# Shaping a nanobody against quinol monooxygenase YgiN

The target is quinol monooxygenase YgiN from Breoghania corrubedonensis: MQTEGVVKELFSIVEVDLKPQYREVYLEAARAMIDAHRADPGLIAQAIHVSPTDPGHCIITIAWRDAHALKAHCDSQSLKTFLKETAPFVARPSIMRTYSIEKEQTLL

The starting binder is a nanobody (VHH): EVQLVESGGGLVQTGDSLRLSCAASGSDISDYFMAWFRQAPGKQRELVARVSPEGSTWYADFAKVRFTISRDTAKQTVYLQMSSLRPEDTAVYYCAVITNDRDYWGQGTQVTVSS

The site on the target combines loop residues K19, Q21 and Y22 with helical residues E24, V25, E28, E85, A87, P88 and F89, so it offers both nonpolar surface and charged groups. Numbering runs sequentially along each chain, without an antibody scheme.

All structures and binding effects here are inferred by computation, and none has been observed in an experiment. Each candidate is made from, and compared with, the best design so far, called the reference. The first reference is the starting nanobody, which has no reliable placement on the target.

## The CDR loops

Candidate 1 makes I98L and T99F in CDR3, and predicted binding is reduced. One mutation shifts a side chain's branch point, and the other replaces a small polar residue with an aromatic one. Neither design docks convincingly, so contacts cannot explain the loss.

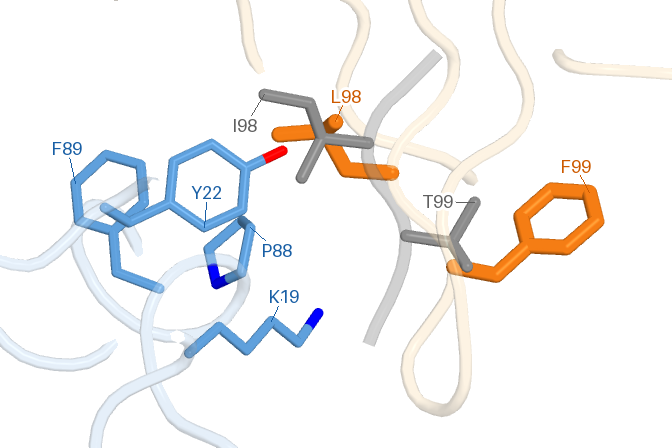
I98L and T99F near target K19, Y22, P88 and F89, with old side chains in gray, new ones in orange and target residues in blue. Each close-up shows one of several predicted models, with close polar atoms joined by dashes; a bond that most other predictions lack is treated as absent in the text.

Candidate 2 combines F33V in CDR1 with E54Y and W58R in CDR2, giving a poorer predicted binder. It shrinks a hydrophobic residue and makes CDR2 more positive, but its placement remains uncertain and no mutation can be singled out.

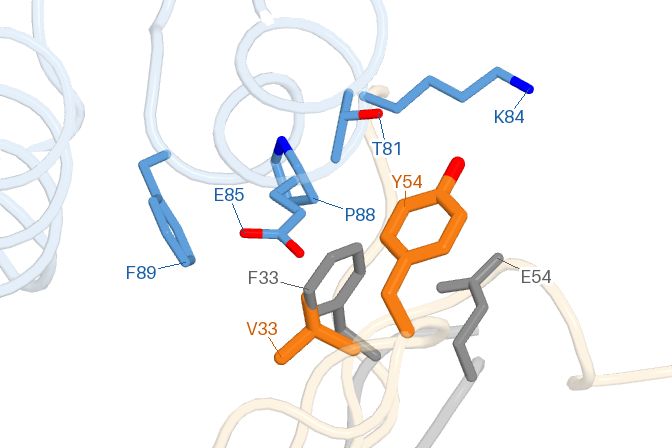
E54Y and F33V with target T81, K84, E85, P88 and F89.

Candidate 3 tries W58H alone, and predicted binding is reduced. Histidine is smaller and more polar than tryptophan, though there is no dependable interface to show why that matters.

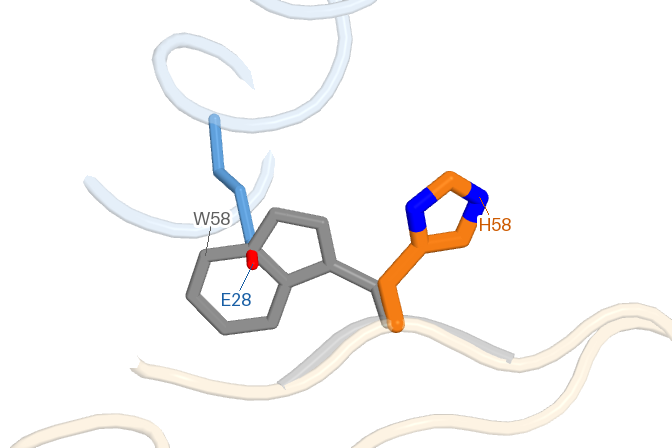
W58H beside target E28, with the old binder laid onto the new pose.

Candidate 4, F33I, is a better predicted binder. The nanobody now takes a well-defined position, with I33 resting against target P88. A compact, branched side chain may fit there more easily than a phenyl ring. F33I is carried forward in the new reference.

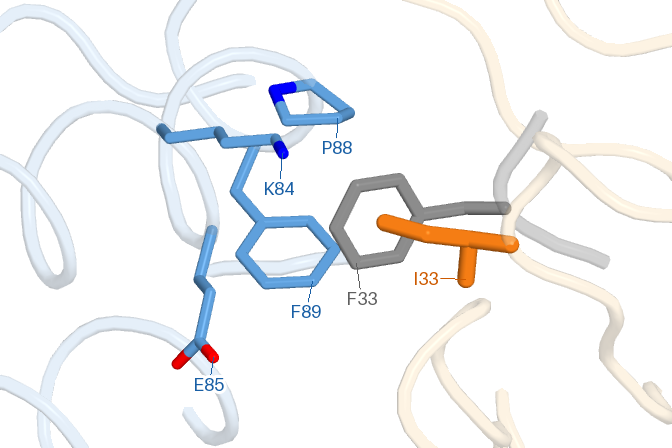
F33I with target K84, E85, P88 and F89.

## CDR2 at the acidic helix, CDR3 around target Y22

Candidate 5 applies W58H to this reference, and predicted binding is greatly reduced. Binder W58 lies across target E24, V25 and E28 and hydrogen bonds to E28. With histidine the placement becomes unreliable, suggesting that this design leans on tryptophan's broad ring.

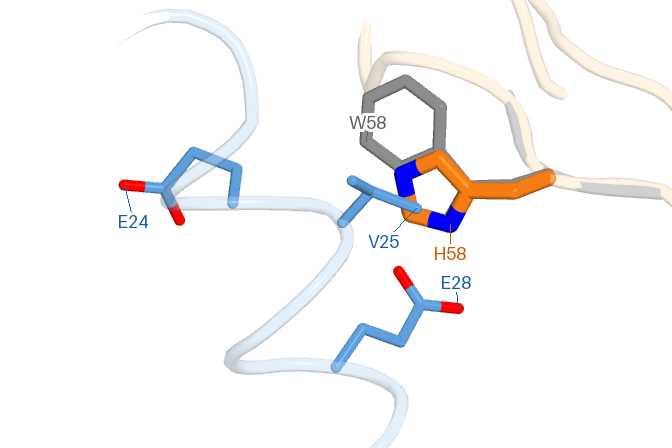
W58H with target E24, V25 and E28, the variant laid onto the earlier design's pose.

Candidate 6 pairs W58Y with N100P in CDR3 and is a much poorer predicted binder. Besides replacing the ring on the helix, it alters N100, whose backbone hydrogen bonds to target K19. Proline restricts the backbone and lacks an amide hydrogen, but either mutation could account for the uncertain docking.

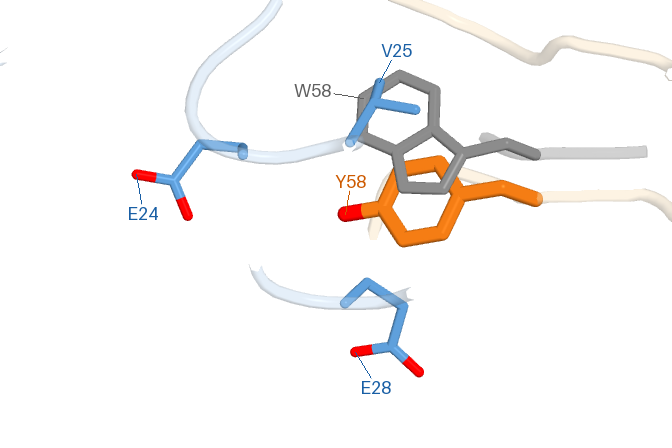
W58Y beside target E24, V25 and E28.

With W58Y and I98M, candidate 7 shows sharply reduced predicted binding. In the reference, I98 sits against target Y22 and F89. Methionine is also hydrophobic, but longer and more flexible. No clear binding mode remains, and the mutations' effects cannot be separated.

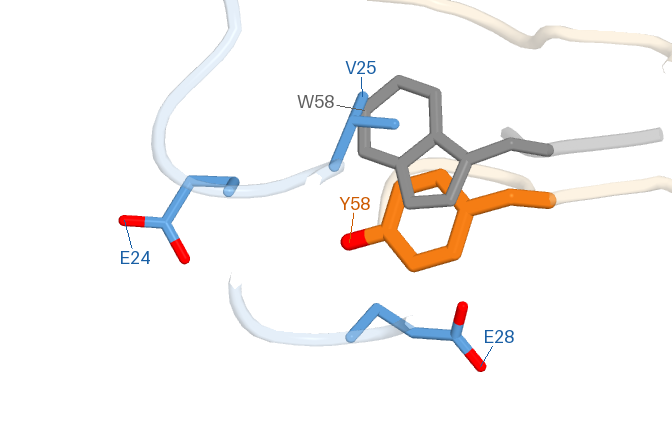
Target E24, V25 and E28 around W58Y.

Candidate 8 makes I98L and D103M in CDR3, and predicted binding is again greatly reduced. Leucine reshapes the contact with target Y22 and F89, while methionine removes the carboxylate of D103, a residue that touches and hydrogen bonds to target Y22. Either change might be what unsettles the complex.

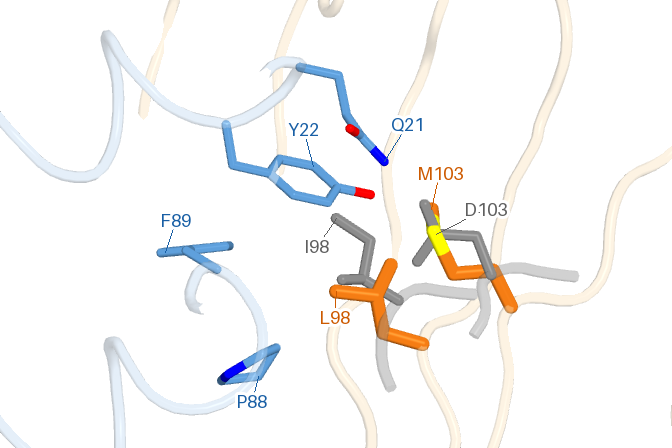
I98L and D103M with target Q21, Y22, P88 and F89, overlaid on the earlier design's pose.

Candidate 9, carrying N100F and D101Y, is a far poorer predicted binder. In the reference, N100 bonds to target K19 through its backbone and D101 only grazes that lysine. Bulky rings may be hard to accommodate on this stretch of CDR3, though the variant's placement is too uncertain to tell.

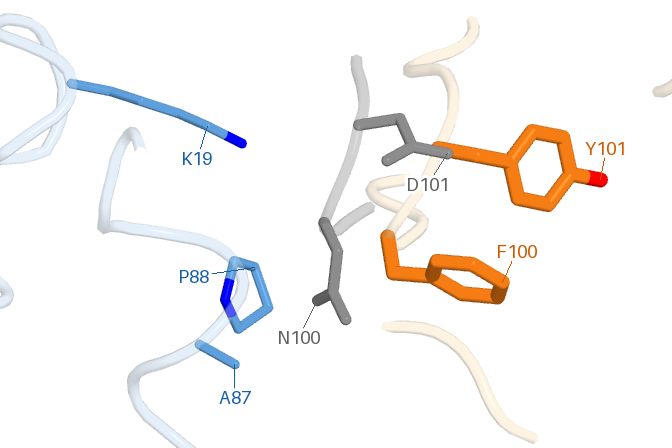
N100F and D101Y with target K19, A87 and P88, overlaid on the earlier design's pose.

Candidate 10 isolates W58Y, and predicted binding is greatly reduced. Without tryptophan's packing along the helix and its hydrogen bond to target E28, the nanobody has no clear position. Since this mutation is so costly alone, candidates 6 and 7 say little about N100P or I98M.

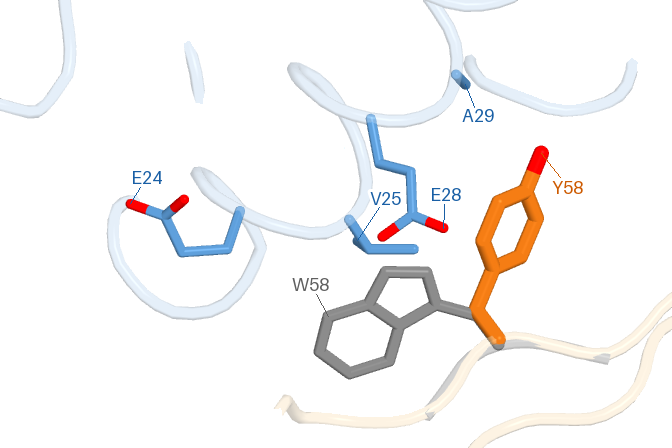
W58Y with target E24, V25, E28 and A29, overlaid on the earlier design's pose.

Candidate 11 introduces I98P, and predicted binding is improved. Where isoleucine touches target Y22 and F89, proline touches Y22 and P88. Binder D103 gives up its contacts with target Y22 to pack against target K19 and form a salt bridge with it, while binder R50 gains contact with target V25. Proline may hold CDR3 in a shape that suits this arrangement. I98P joins F33I in the reference.

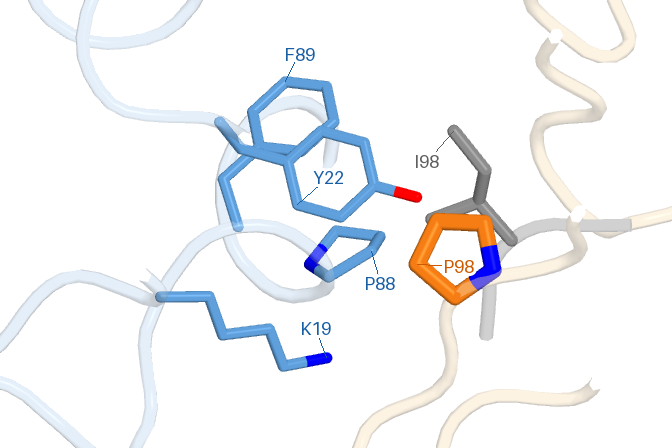
I98P with target K19, Y22, P88 and F89.

Candidate 12 combines A35T in CDR1 with N100K and D103L, making a much poorer predicted binder. In the reference, A35 only brushes target Y22, and N100 now just skims target A87 and P88. D103 has its salt bridge to target K19 and a hydrogen bond to target Q21, which a leucine side chain cannot supply. That loss is a plausible cause, but it is not isolated, and the variant cannot be placed reliably.

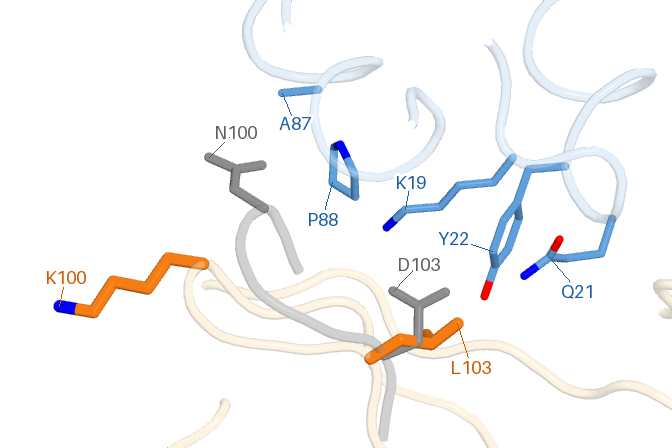
D103L and N100K with target K19, Q21, Y22, A87 and P88, overlaid on the earlier design's pose.

## CDR2 around target V25

Candidate 13 tests W58H with P98 in place, and predicted binding is greatly reduced. The reference's W58 still covers target E24, V25 and E28 and bonds to E28, whereas the histidine variant finds no convincing fit. The altered CDR3 apparently does not compensate.

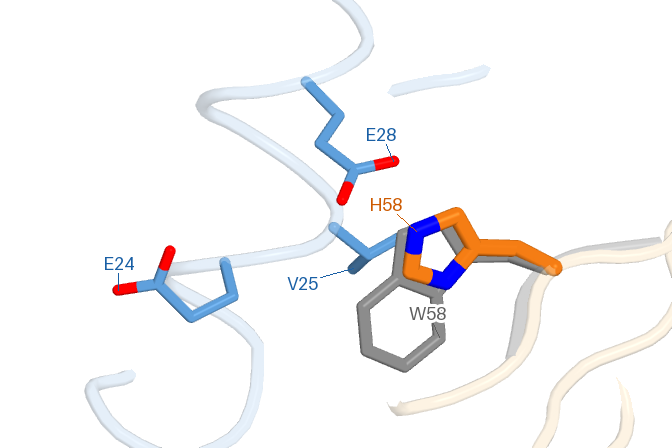
W58H near target E24, V25 and E28, overlaid on the earlier design's pose.

Candidate 14, R50F in CDR2, is a poorer predicted binder. Phenylalanine keeps arginine's contact with target V25 and adds target F89. Binder I33 gains contact with target P88, and binder E54 trades a close approach to the like-charged target E85 for a salt bridge with target K84. Against that, binder W58 loses contact with target E24. These mostly favorable-looking changes do not readily explain the result.

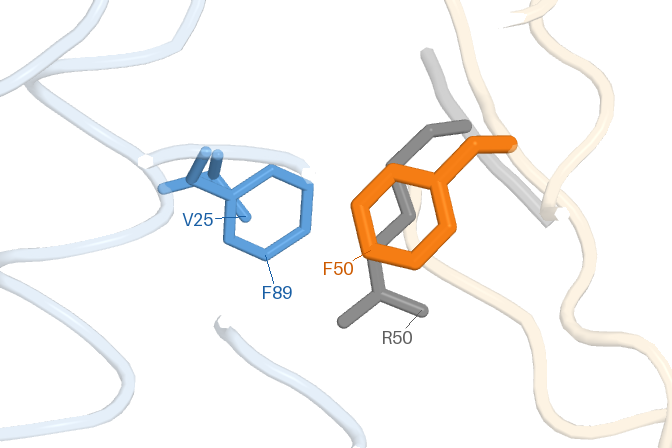
R50F with target V25 and F89.

Candidate 15 makes W58Y alone, and predicted binding is strongly reduced. Tyrosine still lies against target E24, V25 and E28, but the hydrogen bond to E28 is gone, and binder L47 loses contact with target Y22. Those losses may matter when nothing else offsets them.

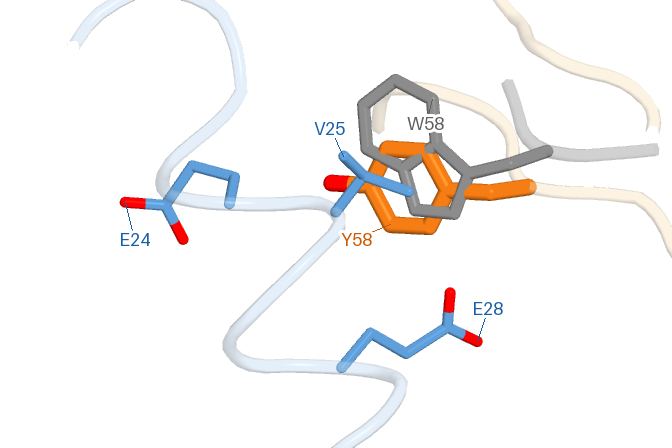
W58Y alongside target E24, V25 and E28.

## Target E85 to F89 and the acidic helix

Candidate 16 brings together I33Q, W58Y and N100P, and predicted binding is improved. In the reference, I33 now leans on target F89. Glutamine packs against both P88 and F89 and hydrogen bonds to the side chain and backbone of target E85. Binder P100 settles against target A87 and P88, which asparagine hardly reaches.

Binder Y58 keeps the helix packing, again without the bond to target E28. Binder R50 and P98 gain contact with target F89, while binder L47 loses target Y22 and V25. Since W58Y alone is costly, the changes at 33 and 100 probably compensate, though their shares are unknown. All three mutations enter the reference.

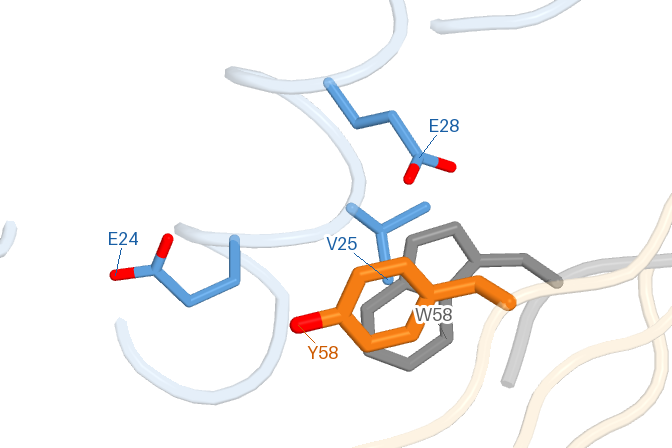
W58Y shown with target E24, V25 and E28.

Candidate 17, with Q33H and Y58H, is a better predicted binder. H33 keeps the packing against target P88 and F89 and the hydrogen bond to the E85 backbone, but loses the bond to that side chain. H58 retains the helix contacts and restores a hydrogen bond to target E28, while binder R50 loses target F89. The restored bond may help, but neither mutation is isolated, and histidine's earlier losses at 58 suggest it depends on the surrounding interface. Both mutations are kept.

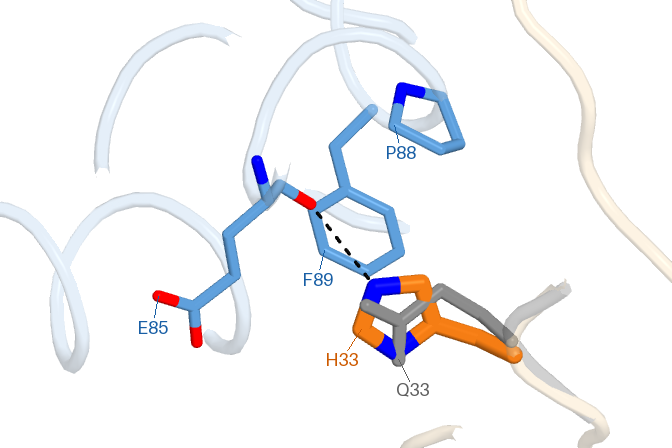
Q33H with target E85, P88 and F89.

## The whole interface

Candidate 17 is the best design overall, a far better predicted binder than the start, with a confidently modelled interface. Its net mutations are F33H, W58H, I98P and N100P.

Its sequence is: EVQLVESGGGLVQTGDSLRLSCAASGSDISDYHMAWFRQAPGKQRELVARVSPEGSTHYADFAKVRFTISRDTAKQTVYLQMSSLRPEDTAVYYCAVPTPDRDYWGQGTQVTVSS

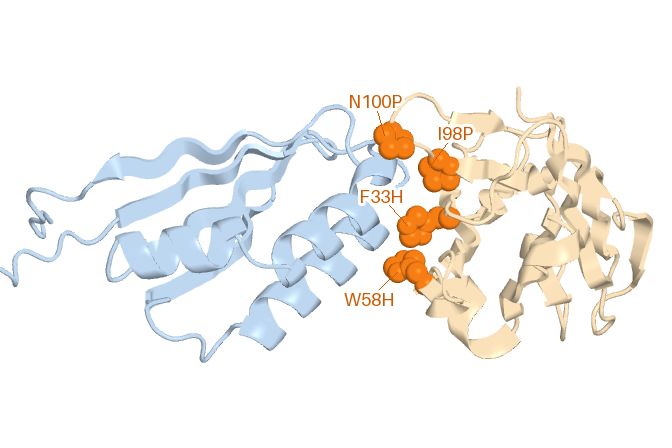
The final complex, with the target in pale blue, the binder in pale orange and side chains that differ from the start as orange spheres.

The predictions favor compact residues over the target's nonpolar patch: binder P98 against target Y22, P88 and F89, and binder P100 against target A87 and P88. At binder position 33, the best designs have glutamine or histidine, which pack on that patch while hydrogen bonding to the backbone of target E85.

At the target loop, they favor keeping the acidic binder D103, paired with target K19 and bonded to Q21. The backbone of binder T99 also bonds to K19, and framework F37 rests against target Q21 and Y22. At the acidic helix, they favor binder R50 beside target V25, and a ring at position 58 that covers target E24, V25 and E28 while hydrogen bonding to E28.

The predictions argue against phenylalanine at binder positions 33 or 50 and, less certainly because the mutations come in combinations, against bulky aromatics at 99 to 101 or hydrophobic replacements for D103. They also disfavor replacing W58 on its own: smaller rings appear in better predicted binders only when positions 33 and 100 have changed too.